# Minibinder variants against an ACT domain-containing protein

The target is an ACT domain-containing protein from the TACK group.

Target sequence: MINLLGVVARLTMDGKRYALITALGRDRPGLIAGLTTAVAEVGGNIEDLDEVVMRGVFVMNMLVSLEGSTSLDELRSHVVKRGEELGLKVEVYDPQEQGWMQ

Starting binder sequence: SELERIKEIFEEIKEAVKKSDDPPRAIKDVLAENARSVSQENFLKELEKNEDEFSDEILGKIVLYAKIFLRQ

A model of the two together, with the target as the first chain:
């Protein structure tokens, strides 16, 4: 599997709108389910999800495609709020923008 | 060897974090510079063996950026 940068380059060629969601925090049951449910609630589709726990630290990134009228800001607001309820620091990026990891 | 390079990267991270007023960015820069130097899998395996060398916040950022930038 190529790294996430290779995935992002491929995304710019398919015309879909995408968001990259990152989450960090203390591991506990239900984190993946909570975040993926939040994505589905705003009409996002999960294209890829990668997760690891190291020394009780939960680390996840999730690539989401957006269909219909859901904006990146709407997705961000919803998943960041859900992340706070789960004890997670969530960030959302537009991987198709120049300098998106700054 | 790859193992030696991984251990060098751990030391580069520690030094960069020590000098930086923005540790997450320092970690990101080190891992991005080394994206093709080591495999993600081997890096994370060695990181786990050395996880006590880092605070939870720093460890989480190392893992996050390793998964984003390091080659498979």
């Amino acid at each position: 599997m190529i790294n996430l940068l290779g995935v992002v380059a491929r995304l710019t060629m398919d015309g879909k709108r995408y968001a990259l969601i990152t989450a960090l925090g203390r591991d506990r049951p239900g984190l993946i389910a909570g975040l993926t449910t939040a994505v589905a609630e705003v009409g996002g589709n999960i294209e890829d999800l990668d997760e690891v726990v190291m020394r009780g630290v939960f680390v996840m990134n999730m690539l989401v495609s957006l269909e219909g009228s859901t904006s990146l800001d709407e997705l961000r607001s919803h998943v960041v709020k859900r992340g706070e309820e789960l004890g997670l620091k969530v960030e959302v990026y537009d991987p198709q923008e120049q300098g998106w990891m700054q | 060897s790859e193992l030696e390079r991984i251990k060098e990267i751990f030391e580069e991270i520690k030094e960069a974090v020590k000098k930086s007023d923005d540790p997450p960015r320092a970690i990101k820069d080190v891992l991005a510079e080394n994206a093709r130097s080591v495999s993600q899998e081997n890096f994370l395996k060695e990181l786990e063996k050395n996880e006590d060398e880092f605070s939870d916040e720093i460890l989480g950022k190392i893992v996050l950026y390793a998964k984003i930038f390091l080659r498979q």

All structures and binding effects are computational predictions, with no experimental measurements behind them.

## The ends of binder helices 3 and 4

Ile68Leu alters a helix 4 residue that rests against target Leu4. The variant probably binds about as well as the starting design, which remains the template. Leu68 forms a backbone hydrogen bond with target Leu4 and contacts target Leu20, Asn61 and Met101. Binder Phe69 also reaches Leu4, while binder Lys28 loses its hydrogen bond to the Met101 backbone. These gains and losses may offset each other.

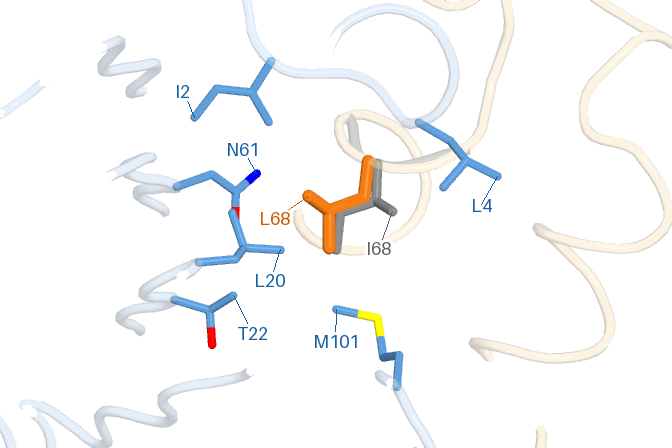
Ile68Leu near target Leu4, Leu20, Asn61 and Met101, with the old side chain in gray, the new one in orange and target residues in blue. The close-ups each come from a single predicted structure, whose polar contacts are dashed; some don't hold up in repeat predictions, and the text doesn't count them.

Glu51Ser shortens a helix 3 residue that lies against target Arg55 and hydrogen-bonds to it through the backbone. The mutation is expected to strengthen binding, and the variant becomes the template. Ser51 keeps the hydrogen bond but gives up the packing, and binder Asp52 loses its salt bridge to Arg55. The contacts alone do not explain the gain.

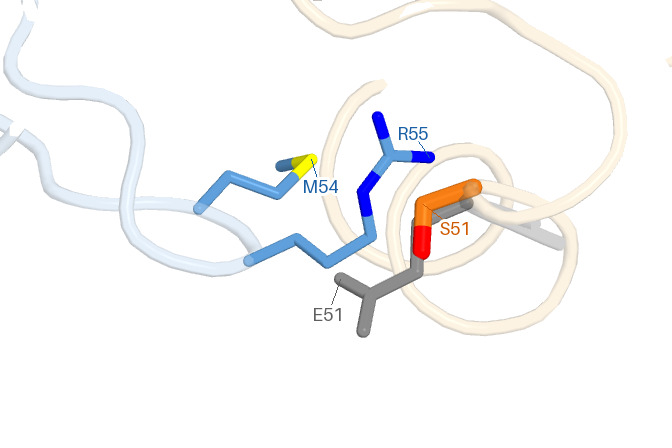
Glu51Ser beside target Met54 and Arg55.

## The target's strands and C-terminal tail

Leu59Ala trims a helix 4 side chain that contacts target Met54 and Arg55. The substitution greatly reduces predicted affinity and is set aside. No reliable binding arrangement emerges, probably because alanine is too short to cover the methionine and the aliphatic part of the arginine.

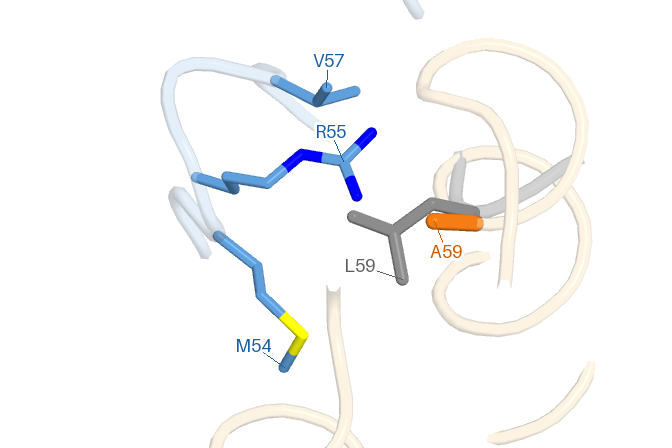
Leu59Ala laid onto the template's bound position, with target Met54, Arg55 and Val57.

Leu47Asn places an amide in helix 3, where leucine touches target Met54. The variant behaves in the model as a severely compromised binder and is not kept. Its position on the target becomes uncertain. Asparagine is close to leucine in size, so polarity is the likelier cause.

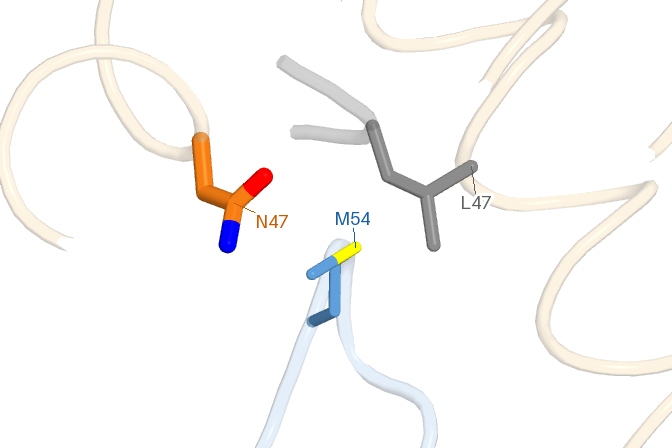
Leu47Asn overlaid on the template complex, near target Met54.

Leu47Tyr replaces the same Met54-facing leucine with an aromatic residue. Predicted affinity falls steeply, and the template retains leucine. The variant cannot be placed with confidence. The bulk of the ring or the cost of burying its hydroxyl could be responsible.

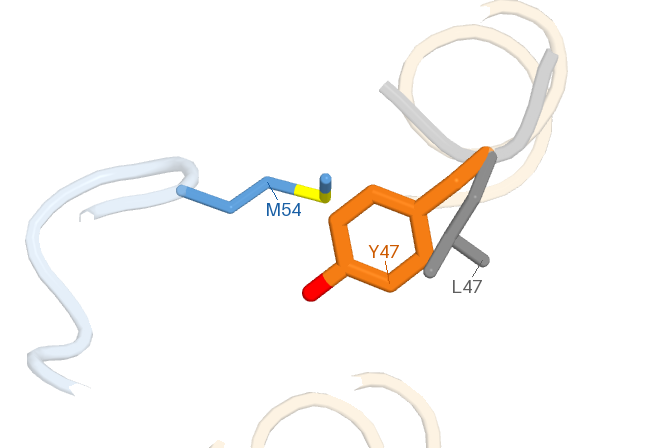
Leu47Tyr superposed on the template complex, near target Met54.

Leu64Asn changes a helix 4 residue seated on Thr22, Leu24 and Val59 of the target's strands. Modelling indicates a much weaker interface, and the mutation is dropped. No dependable complex is obtained. An amide on this largely nonpolar patch would probably shed water without finding replacement hydrogen bonds.

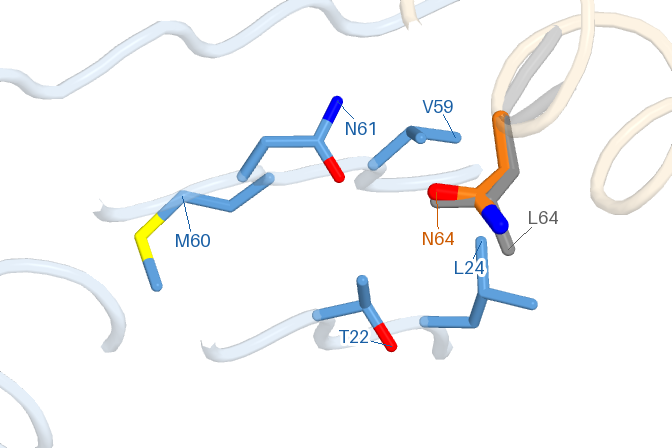
Leu64Asn laid onto the template's bound position, with target Thr22, Leu24 and Val59.

Lys67Met removes the charge from a helix 4 residue that contacts target Asp50 and Val52 and forms a salt bridge with Asp50. The variant probably binds the target better, and it becomes the template, with Ser51 retained. Met67 lies across target Asp50, Glu51, Val52 and Val59. A flexible, nonpolar chain against the two valines appears to be worth more than the lost ion pair.

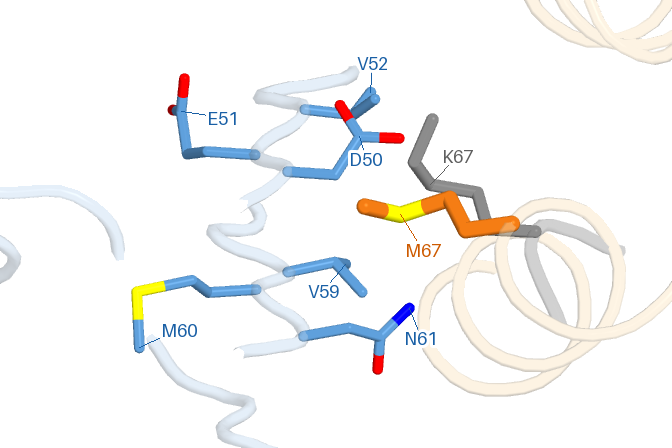
Lys67Met among target Asp50, Glu51, Val52 and Val59.

Tyr65His exchanges a helix 4 ring that, in this template, only grazes target Met101. The mutation is expected to leave binding essentially unchanged and is not adopted. His65 makes similarly slight contact, which suggests that the interface depends little on this ring.

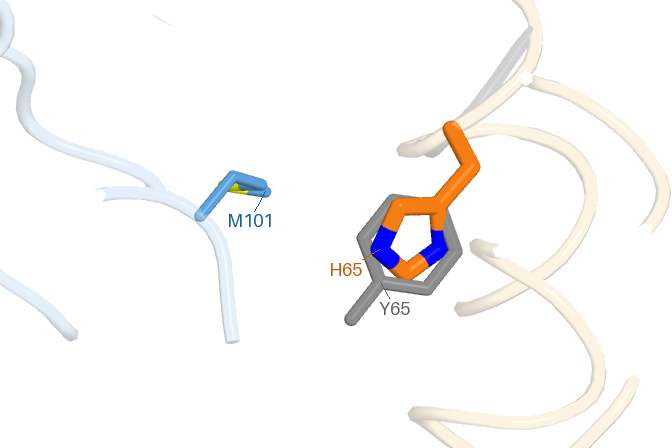
Tyr65His near target Met101.

Leu47Gln puts a longer amide in place of the leucine touching target Met54. The substitution sharply reduces computed affinity and is discarded. Once more, the binder has no well-defined placement. Asparagine, tyrosine and glutamine differ in shape but each carries a polar group, which points to polarity as the shared problem.

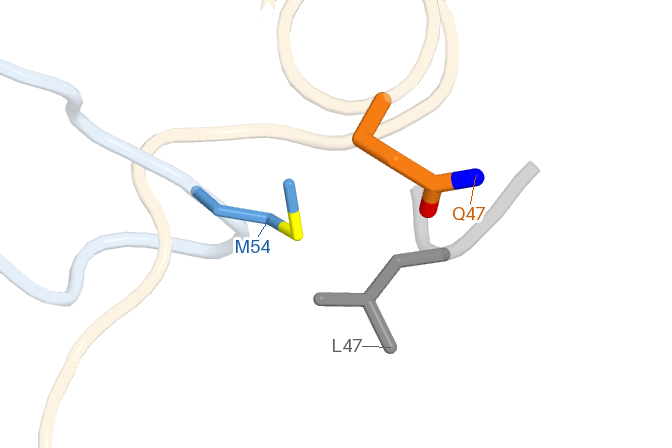
Leu47Gln overlaid on the template complex, near target Met54.

Gly60Phe adds a ring where helix 4 makes only light contact with target Leu24, Val57 and Val59. The variant is modelled as a far poorer binder, so glycine stays. Phe60 does contact target Leu24, Met54 and Val57, but its neighbours pay for it: binder Phe54 loses its backbone hydrogen bond to target Arg55, binder Asp56 leaves Val57, and binder Lys61 leaves Leu24. The ring probably acts as a wedge where glycine lets the helix approach closely.

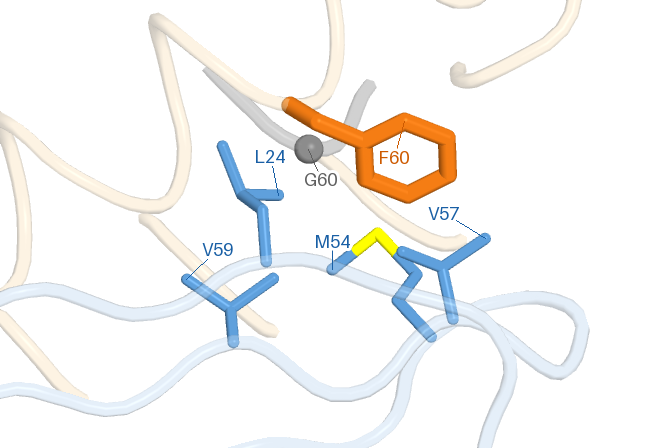
Gly60Phe among target Leu24, Met54, Val57 and Val59.

## Around the target's termini, Met54 and Arg55

Arg71Pro modifies the binder's C-terminal loop, where arginine just brushes target Asn3. Predicted affinity holds steady, and the template is unchanged. Pro71 is equally marginal to the interface, and binder Ile68 loses its packing against target Leu4. Lying beyond the helix, this position can probably accept proline with little structural cost.

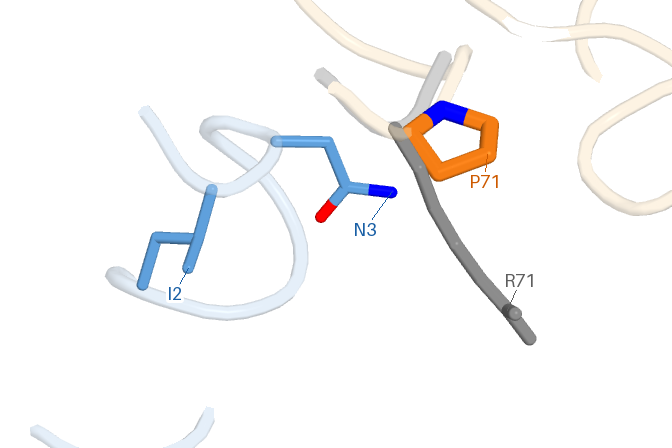
Arg71Pro near target Ile2 and Asn3.

Glu48Arg reverses the charge of a helix 3 residue that leans on target Met54. Modelling indicates an interface of about the same strength, and glutamate is retained. Arg48 keeps the Met54 contact and adds a hydrogen bond to the backbone of target Val53, while binder Ser51 comes against target Arg55. The aliphatic stem common to both residues may matter more than the charge at the tip.

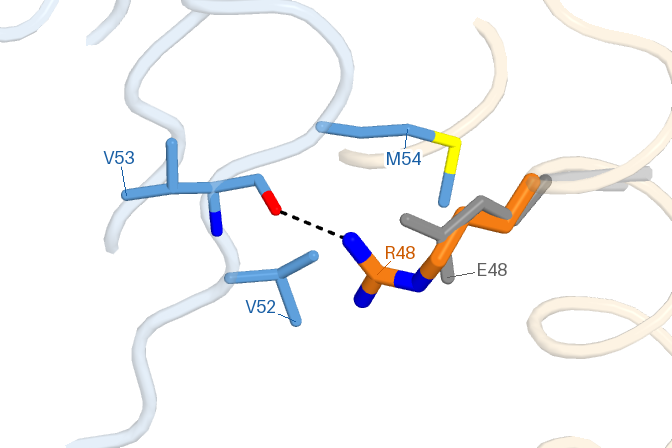
Glu48Arg beside target Val52, Val53 and Met54.

Asp56Asn neutralizes a helix 4 residue that forms a salt bridge with target Arg55 and touches target Val57. The variant probably binds about equally well and is not carried forward. Asn56 hydrogen-bonds to Arg55 and preserves the Val57 contact, so a neutral polar partner seems sufficient for this arginine.

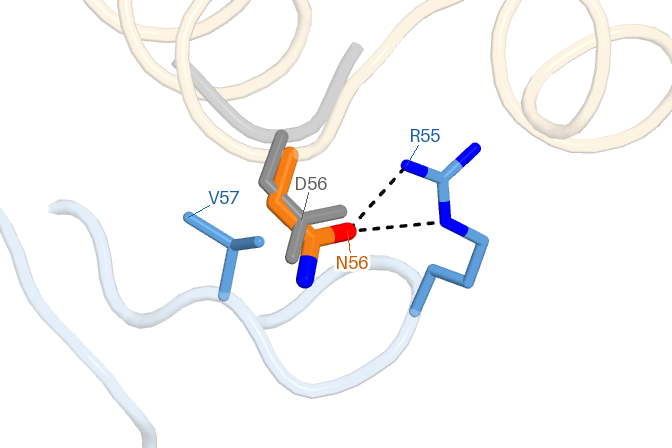
Asp56Asn beside target Arg55 and Val57.

Phe54Leu changes the binder loop between helices 3 and 4, at a residue whose backbone hydrogen-bonds to target Arg55. The mutation is expected to make little difference to binding, and the template keeps phenylalanine. Leu54 makes the same bond, and binder Asp56 gains a salt bridge with target Arg26. The tolerance is consistent with a contact supplied by the main chain.

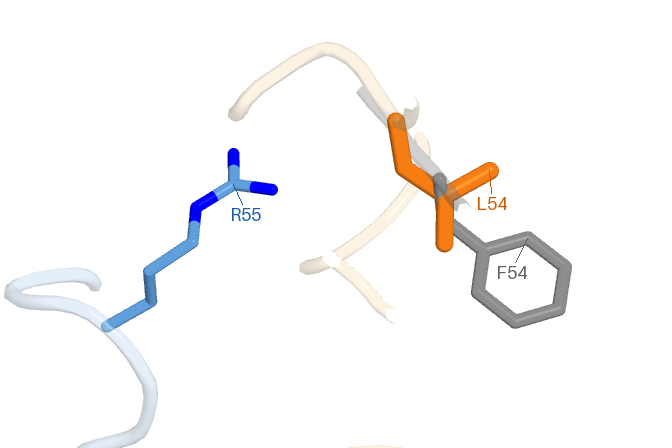
Phe54Leu near target Arg55.

Leu47Phe introduces a ring in place of the helix 3 leucine that meets target Met54. The substitution is neutral with respect to predicted affinity and is not adopted. Phe47 still contacts Met54, and binder Leu59 gains contact with target Val57. Farther away, binder Ile68 loses its packing on target Leu4, and binder Phe69 its backbone hydrogen bond to target Asn3. Since a ring is accommodated here, the penalty for tyrosine probably comes from its hydroxyl.

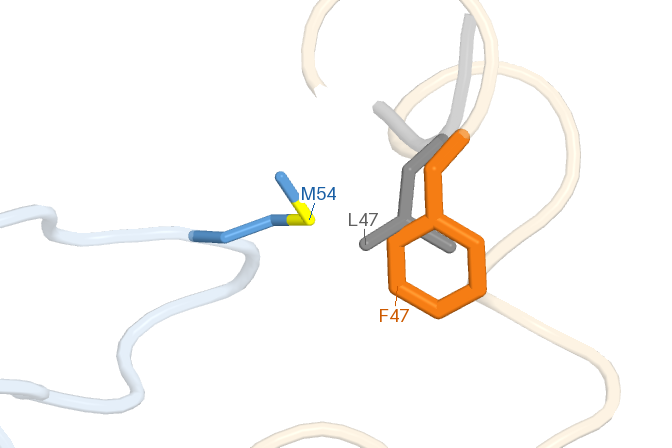
Leu47Phe beside target Met54.

Phe69Tyr adds a hydroxyl to a helix 4 residue whose backbone hydrogen-bonds to target Asn3. In the model, the variant behaves as a binder equivalent to the template, which stays as it is. Tyr69 lacks that bond and only skims target Met101, suggesting that the Asn3 contact contributes little.

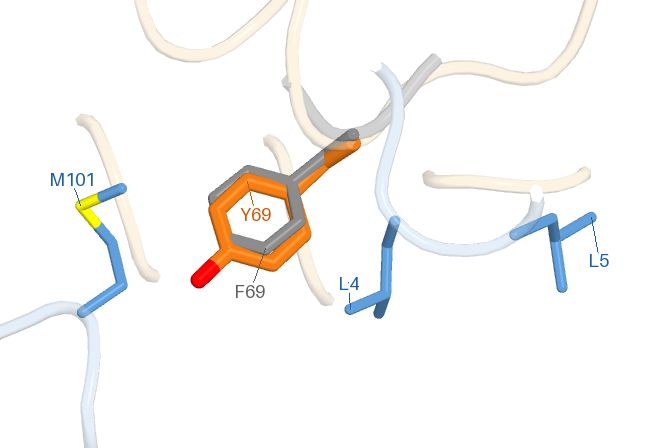
Phe69Tyr near target Leu4, Leu5 and Met101.

Leu59Asp places a carboxylate where the binder's leucine contacts target Met54 and Arg55. Predicted affinity drops sharply, and the mutation is rejected. No trustworthy complex results, despite the nearby positive charge of Arg55. As with alanine, the likely cause is the loss of nonpolar cover over Met54, perhaps compounded here by burial of a charge.

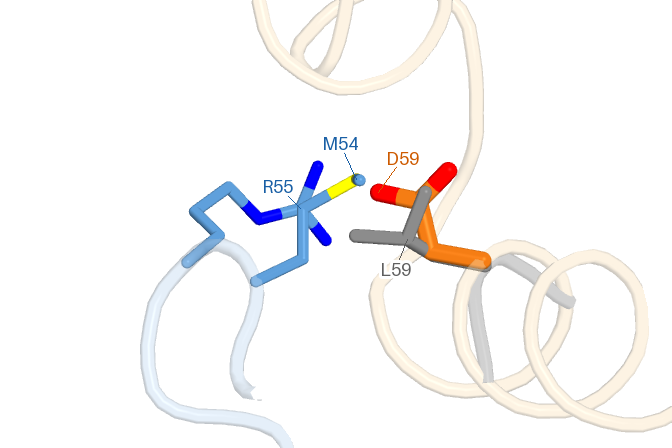
Leu59Asp laid onto the template's bound position, with target Met54 and Arg55.

## The complete interface

The best design is Glu51Ser/Lys67Met. It is predicted to bind far better than the starting design, and its interface is modelled with confidence.

Final binder sequence: SELERIKEIFEEIKEAVKKSDDPPRAIKDVLAENARSVSQENFLKELEKNSDEFSDEILGKIVLYAMIFLRQ

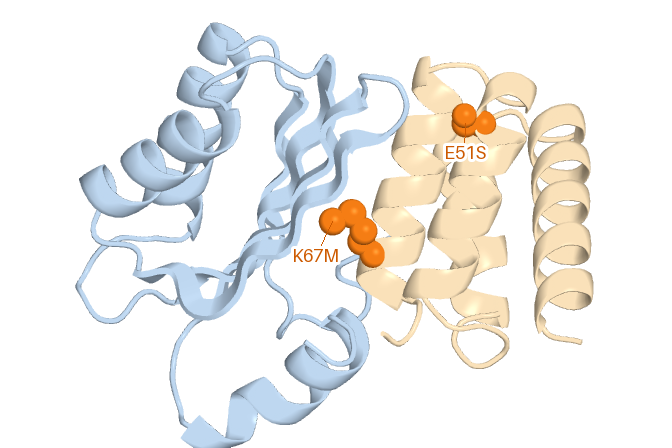
The final complex, with the target in pale blue, the binder in pale orange and the side chains that differ from the start as orange spheres.

The predictions favor a binder that covers target Met54 and the neighbouring strands with nonpolar side chains. Binder Leu47 and Leu59 flank Met54, supported by Leu44, Glu48 and Val63, while binder Leu64 sits on target Thr22, Leu24 and Val59. Position 47 accepts leucine or phenylalanine, and positions 59 and 64 do best with leucine among the residues tried. Methionine is preferred to lysine at position 67, even beside the target's Asp50. Glycine at position 60 appears to leave room for helix 4 to lie close to the strands.

Target Arg55 is met by the backbone of binder residues 51 and 54 and by aspartate or asparagine at 56, with serine favored over glutamate at 51. Binder positions 48, 54, 65, 68, 69 and 71 each tolerate the substitution tried, without a predicted gain. The changes to avoid are polar groups at 47, 59 and 64, a shortened side chain at 59, and bulk at 60.